# Designing a nanobody against ClpS

The target is the ATP-dependent Clp protease adapter protein ClpS from Paracoccaceae.

Target sequence: MSEKVVLLPKTATRSAPARPALHRVLLVNDDFTPRDFVVTVLGAVFRMGPERARGVMLTAHRRGCCVVAVFTREVAETKAGQATAMGTRAGYPLRFTTEPEC

Starting nanobody, numbered sequentially along the chain: QVQLVETGGGLVQPGGSLRLSCTASGFTISSDFTTWYRQAPGKQRELVAVIHSDDNATNYTDSVRGRFTISRDNTKNMVYLQMNSLKPEDTAVYYCNVPGYDSWGQGTQVTVSS

Co-folded model of the target and the binder:
Amino acid sequence: MSEKVVLLPKTATRSAPARPALHRVLLVNDDFTPRDFVVTVLGAVFRMGPERARGVMLTAHRRGCCVVAVFTREVAETKAGQATAMGTRAGYPLRFTTEPEC
Amino acid sequence: QVQLVETGGGLVQPGGSLRLSCTASGFTISSDFTTWYRQAPGKQRELVAVIHSDDNATNYTDSVRGRFTISRDNTKNMVYLQMNSLKPEDTAVYYCNVPGYDSWGQGTQVTVSS
Repeated sequence: MSEKVVLLPKTATRSAPARPALHRVLLVNDDFTPRDFVVTVLGAVFRMGPERARGVMLTAHRRGCCVVAVFTREVAETKAGQATAMGTRAGYPLRFTTEPEC
Repeated sequence: QVQLVETGGGLVQPGGSLRLSCTASGFTISSDFTTWYRQAPGKQRELVAVIHSDDNATNYTDSVRGRFTISRDNTKNMVYLQMNSLKPEDTAVYYCNVPGYDSWGQGTQVTVSS
């Protein structure tokens, strides 16, 4: 399995701060992307089961957005971009964003 | 030129079956997953099925779950979509796509007509 939440060991570099900057990926609510499409994207990019994916969508609907995963910055940006592009290619305004986990 | 090539479409009666194929021309697919989309006339493209390259895990849109099967041939770097129990609403042009490659092929027409 090539997709996972990636946390780098904080001891990987003895001479510098070892803690990687973690970023969360957020699903941003929209009223146009079909639910089934969103569930399939969440499964494909984030390996999310359909029950959990539907819960994420409900939370995004109620609150405007929902955290879907946490990765290092580069992985989070790549996954958010992949998921957003799947929507764009289908003509939907589906959007995933990233922000620091701070 | 880099492009994805879809084949295997055709005209079929309801309840029939077709197998679509996806190959890359001019490059090796090295992405995390391969996706089938479809687009019916006057509609937006919709996602149909996804297969992951590392473990062959799959995901499907609800309307095709149980009827369509996406698979890979690891020796040929090809991806297939087996479509069974076809319905008129499956009529569309089918496209494959991979992350990081922003090309659409010509697609392959599937027509399900009584």

Every structure and effect described here is a computer prediction, and none has been measured in a laboratory.

## The CDR3 loop

Q: What does the replacement Y101V in the binder's CDR3 do?

A: It is predicted to boost binding. Tyr101 only grazes target Arg89, whereas Val101 hydrogen-bonds to it through the backbone. Binder Tyr37 also gains contact with target Phe37. Since the new bond uses the main chain, the smaller side chain may simply let the loop settle better. This design becomes the baseline, the best so far, on which the next step builds.

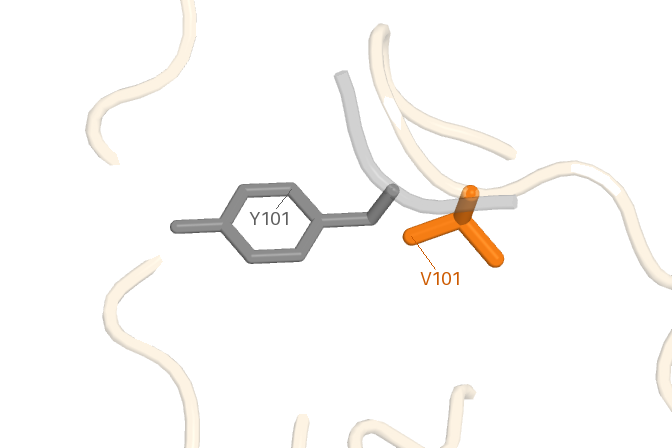
Y101V is shown with no target residue near enough to draw; in all close-ups, old side chains are gray, new ones orange and target residues blue. The close-ups each come from a single predicted structure, whose polar contacts are dashed; some don't hold up in repeat predictions, and the text doesn't count them.

## CDR1 and CDR2

Q: How does T34S+N56D, in CDR1 and CDR2 respectively, fare?

A: The modelled interaction gets weaker, so the baseline stays. Neither position holds a steady target contact before or after. Binder Tyr37 loses its contact with target Phe37, suggesting an indirect effect that cannot be assigned to either replacement.

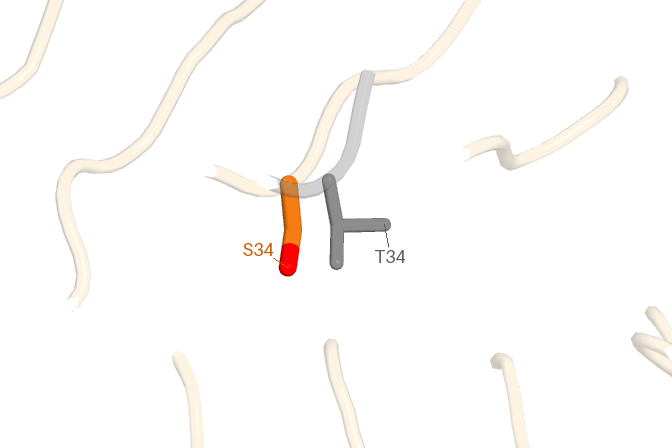
T34S is shown, with no target residue close enough to draw.

Q: What happens with T34S+H52N, in the same loops?

A: The pair is predicted to diminish binding sharply and is dropped. In the baseline, binder His52 lies against target Ala44 and Arg47, hydrogen-bonding to the backbone of the first and to the second. The variant cannot be placed reliably on the target, so there are no new contacts to compare.

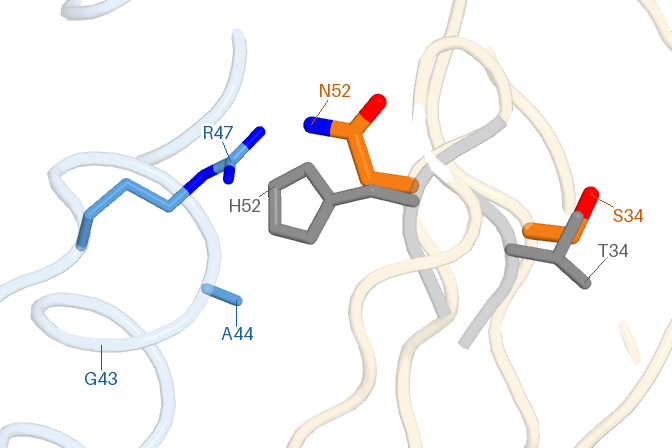
H52N and T34S appear with target Gly43, Ala44 and Arg47.

Q: What follows from T35A in CDR1 together with D55R in CDR2?

A: T35A+D55R is predicted to be strongly deleterious and is discarded. Binder Thr35 only brushes target Met86, but Asp55 forms a salt bridge with target Arg47. The variant has no dependable binding mode. Putting a positive charge opposite Arg47 is a plausible cause, although this step does not isolate it.

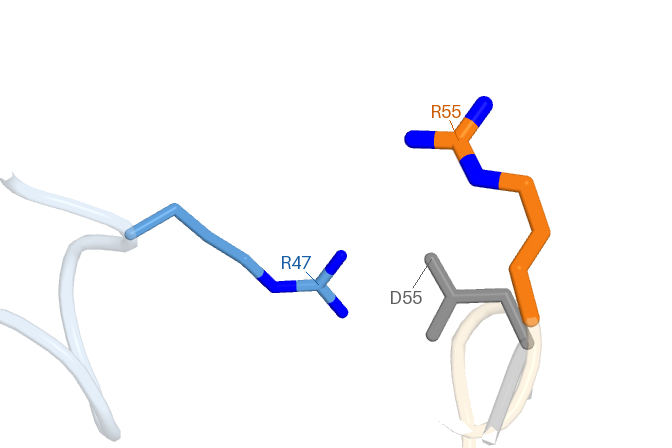
D55R is shown with target Arg47, the variant laid onto the earlier design's pose.

Q: What is the effect of H52N+N56D, both in CDR2?

A: The modelled interaction gets stronger, and this becomes the baseline. Asn52 gives up the histidine's contacts, and position 56 still has no steady partner. Salt bridges from binder Asp32 to target Lys79 and from binder Asp54 to target Arg47 also disappear. In exchange, binder Phe33 and Asn59 meet target Ala44, and binder Tyr37 gains contact with target Ala90.

A closer fit against the helices may outweigh the lost polar bonds. Both replacements have already appeared in unsuccessful pairs with T34S, so their effects seem to depend on context.

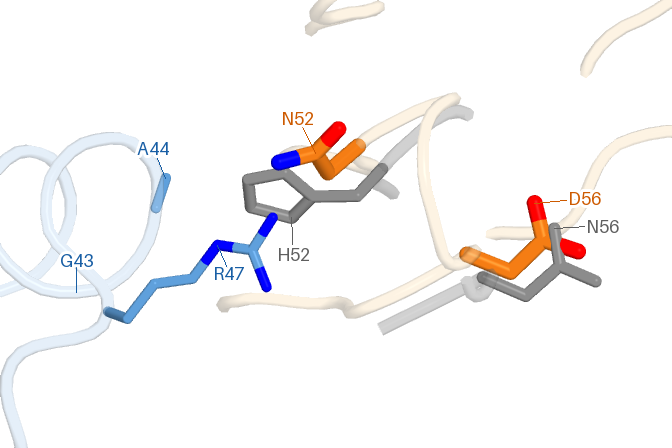
H52N and N56D appear with target Gly43, Ala44 and Arg47.

## Across the three loops

Q: How does the design respond to T34S in CDR1 with D102P in CDR3?

A: T34S+D102P is predicted to be beneficial, and both replacements are carried forward. Position 34 still has no steady target contact, and Pro102 loses the backbone hydrogen bond that Asp102 makes to target Arg89. Framework Thr61 and Asp62 lose their hydrogen bonds to target Asp36.

These losses do not explain the gain. Proline may stiffen the loop, or easing binder Asp62 away from the like-charged target Asp36 may help.

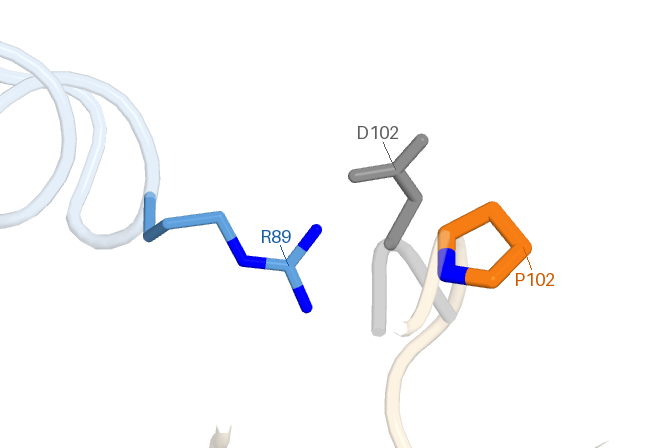
D102P is shown with target Arg89.

Q: What comes of F33Y+N52D, in CDR1 and CDR2?

A: Predicted binding gets a boost, making this the new baseline. Tyr33 keeps the phenylalanine's contacts with target Val45, Gln82 and Met86, loses the one with Ala44, and adds a hydrogen bond to Lys79. Asp52 forms a salt bridge with target Arg47, which Asn52 hardly reaches. New hydrogen bonds also join the backbone of binder Ser31 to target Gln82, and binder Asn59 to the backbone of target Thr40, replacing its bond to Ala44.

Each replacement adds a suitable polar group with little change in shape, and either or both could account for the gain.

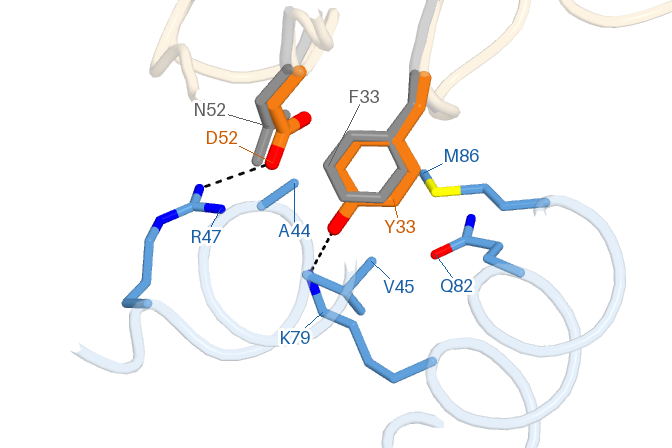
F33Y and N52D appear with target Ala44, Val45, Arg47, Lys79, Gln82 and Met86.

Q: What does Y33T+N97D, in CDR1 and CDR3, do?

A: The modelled interaction gets much weaker, with no trustworthy placement, and the baseline stands. Threonine lacks the ring that binder Tyr33 lays over target Val45 and Met86. Binder Asn97 rests against target Arg89 and hydrogen-bonds to it. Aspartate might seem a good partner for that arginine, but any benefit is hidden in this pair.

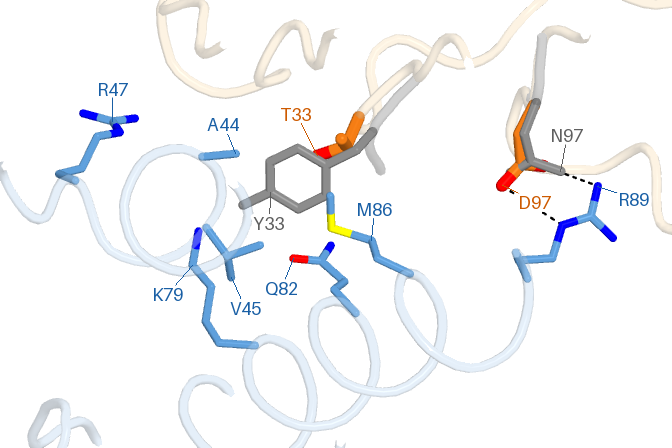
Y33T and N97D appear with target Ala44, Val45, Arg47, Lys79, Gln82, Met86 and Arg89.

Q: How does T35M+D52T, in CDR1 and CDR2, turn out?

A: It is predicted to be highly deleterious and is not kept. Threonine removes the charge that pairs binder Asp52 with target Arg47, while methionine adds bulk where binder Thr35 just skims target Met86. The variant's position is too uncertain to tell lost attraction from crowding.

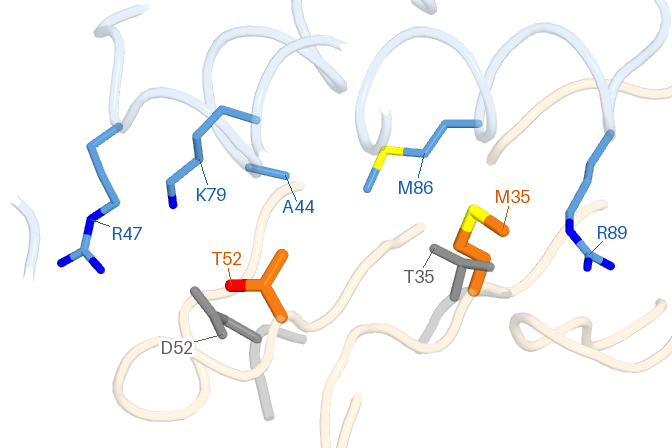
D52T and T35M appear with target Ala44, Arg47, Lys79, Met86 and Arg89.

## CDR2 and the target surface around Arg47

Q: What happens with N59Y in CDR2?

A: Predicted binding diminishes greatly, so Asn59 stays. The asparagine sits against target Gly43 and Ala44 and hydrogen-bonds to the backbone of Thr40. Tyr59 keeps the first two contacts, bonds to the Gly43 backbone instead, and both touches and hydrogen-bonds to target Arg47.

The extra contacts do not make a better design. Losing the Thr40 bond may matter, or the ring may disturb Arg47 where it meets the binder's aspartates.

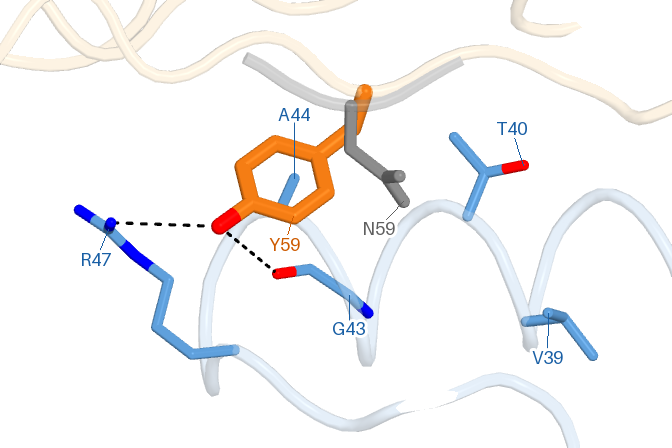
N59Y is shown with target Val39, Thr40, Gly43, Ala44 and Arg47.

Q: What is the effect of D52E in CDR2?

A: This replacement is predicted to be severely deleterious and is rejected. Binder Asp52 forms a salt bridge with target Arg47, but the glutamate variant finds no convincing fit despite having the same charge. Its extra methylene probably misplaces the carboxylate. Histidine and asparagine both serve here in earlier baselines, so geometry seems to matter more than charge alone.

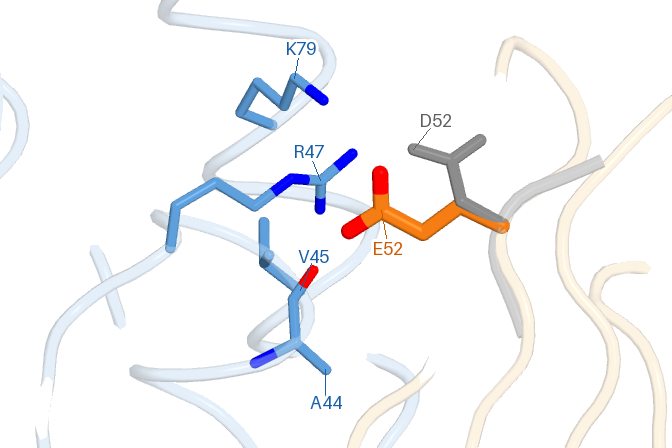
D52E is shown with target Ala44, Val45, Arg47 and Lys79, the variant laid onto the earlier design's pose.

Q: How does D55L in CDR2 fare?

A: The modelled interaction becomes far weaker, and Asp55 is retained. Leucine cannot reproduce the salt bridge to target Arg47, and the variant has no reliable placement. Because this replacement comes alone, it shows that the prediction depends on position 55, probably through that charge pair.

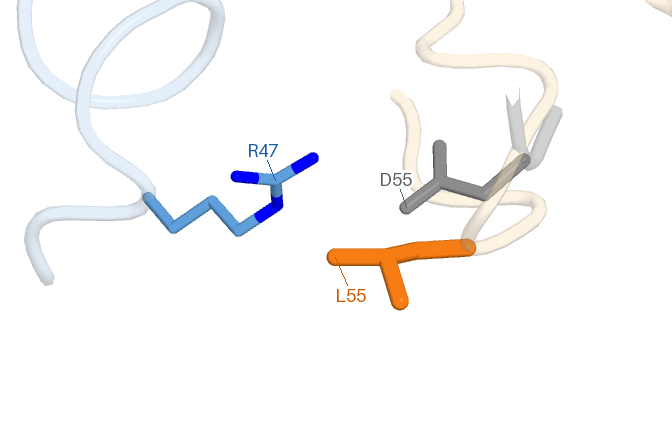
D55L is shown with target Arg47.

## CDR1 and the neighbouring CDR2 contacts

Q: What follows from D32N+Y33I in CDR1?

A: The pair is predicted to diminish binding steeply, leaving the baseline unchanged. Binder Asp32 lies against target Gln82 and hydrogen-bonds to it, which asparagine could in principle also do. Isoleucine is hydrophobic but lacks Tyr33's flat ring and its hydroxyl for target Lys79. With no credible arrangement for the variant, the cause remains open.

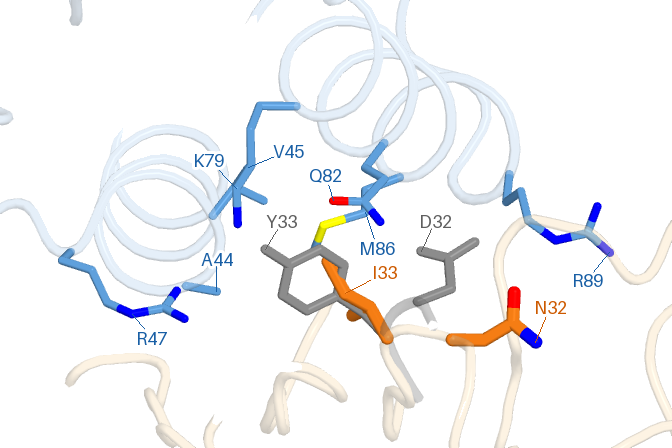
Y33I and D32N appear with target Ala44, Val45, Arg47, Lys79, Gln82, Met86 and Arg89.

Q: What does D32Y+Y33F in CDR1 do?

A: A strongly deleterious effect is predicted, with no settled binding mode, and the pair is set aside. Phe33 cannot hydrogen-bond to target Lys79, although it serves in earlier baselines. That casts some suspicion on the bulky Tyr32, which displaces a compact partner of target Gln82, but neither replacement is tested alone.

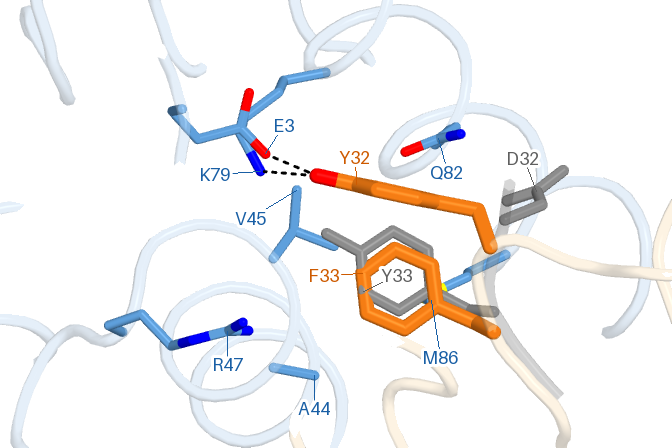
Y33F and D32Y appear with target Glu3, Ala44, Val45, Arg47, Lys79, Gln82 and Met86.

Q: What comes of D55F+A57S in CDR2?

A: The modelled interaction gets much weaker, so neither replacement is adopted. Binder Ala57 has only a glancing contact with target Arg47, while Asp55 forms a salt bridge to it. The variant cannot be positioned with confidence. As with leucine, losing the aspartate is a likely cause, though Ser57 may contribute.

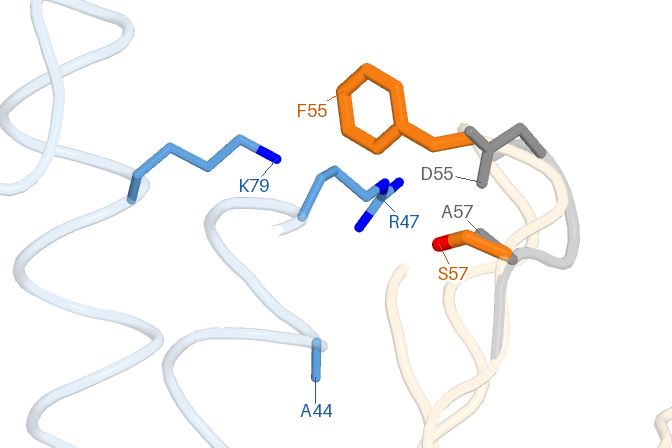
D55F and A57S appear with target Ala44, Arg47 and Lys79, the variant laid onto the earlier design's pose.

Q: How does D32S+D55E, in CDR1 and CDR2, turn out?

A: It is predicted to diminish binding markedly, and the baseline holds. Serine shortens the binder side chain that meets target Gln82, while glutamate lengthens the one paired with target Arg47. No dependable complex emerges. Either change in reach could be responsible, and keeping the charge at position 55 is not enough to rescue this pair.

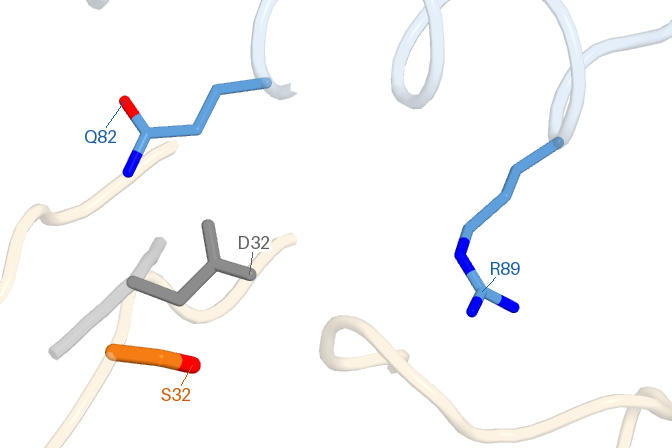
D32S is shown with target Gln82 and Arg89.

Q: What happens with Y33W+T35V in CDR1?

A: The pair is predicted to be very deleterious and is dropped. Trp33 still touches target Gln82 and Met86 but loses the Val45 contact and the Lys79 hydrogen bond. Val35 meets target Met86 more fully than threonine does. Binder Ser31 loses its backbone bond to target Gln82, while binder Gln44 and Ala57 gain contacts with target Tyr92 and Arg47, respectively. The larger ring, the valine or both may shift CDR1 out of its preferred position.

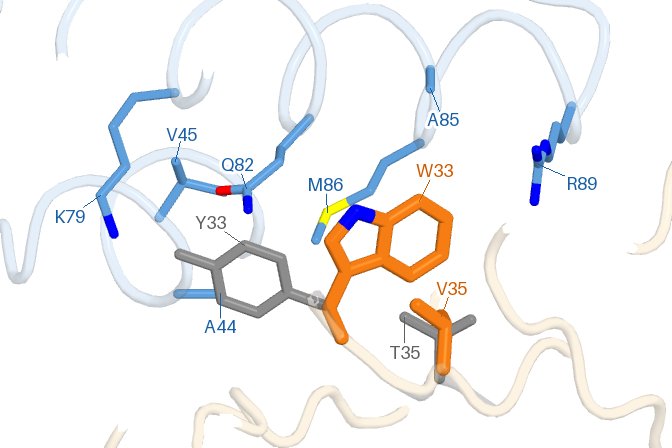
Y33W and T35V appear with target Ala44, Val45, Lys79, Gln82, Ala85, Met86 and Arg89.

## The whole interface

The best design is the baseline reached with F33Y+N52D. Relative to the start it carries F33Y+T34S+H52D+N56D+Y101V+D102P. It is predicted to bind far better, and its interface is modelled with confidence.

Final sequence: QVQLVETGGGLVQPGGSLRLSCTASGFTISSDYSTWYRQAPGKQRELVAVIDSDDDATNYTDSVRGRFTISRDNTKNMVYLQMNSLKPEDTAVYYCNVPGVPSWGQGTQVTVSS

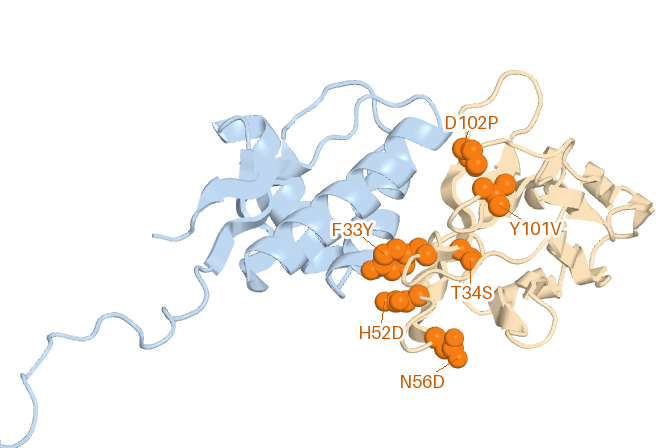
The whole final complex shows the target in pale blue, the binder in pale orange and the side chains that differ from the start as orange spheres.

The predictions favor short acidic side chains at binder positions 52 and 55, both paired with Arg47 in a target loop. At position 33 they favor a tyrosine that covers target Val45 and Met86 and reaches Lys79, with Asp32 and the Ser31 backbone bonding to target Gln82. Position 59 suits a compact polar residue, asparagine, that can approach the target's helical backbone at Thr40. In CDR3, they favor valine over tyrosine at position 101.

Other contacts are present but not tested individually. Binder Tyr37, Leu47 and Val50 cover a largely hydrophobic target surface made of Phe37, Thr40, Ala44 and Ala90. Binder Asn97 and Trp104 meet target Arg89, binder Arg45 meets target Ala90 and Tyr92, and binder Asp62 pairs with target Arg54.

The clearest things to avoid, each computed as a single replacement, are glutamate at 52, leucine at 55 and tyrosine at 59. Other changes to Asp32, Tyr33, Thr35 and Asp55 in the best design also fare badly, though only in pairs. Overall, the predictions favor side chains with the right reach and shape over added bulk, extra contacts or matching charge alone.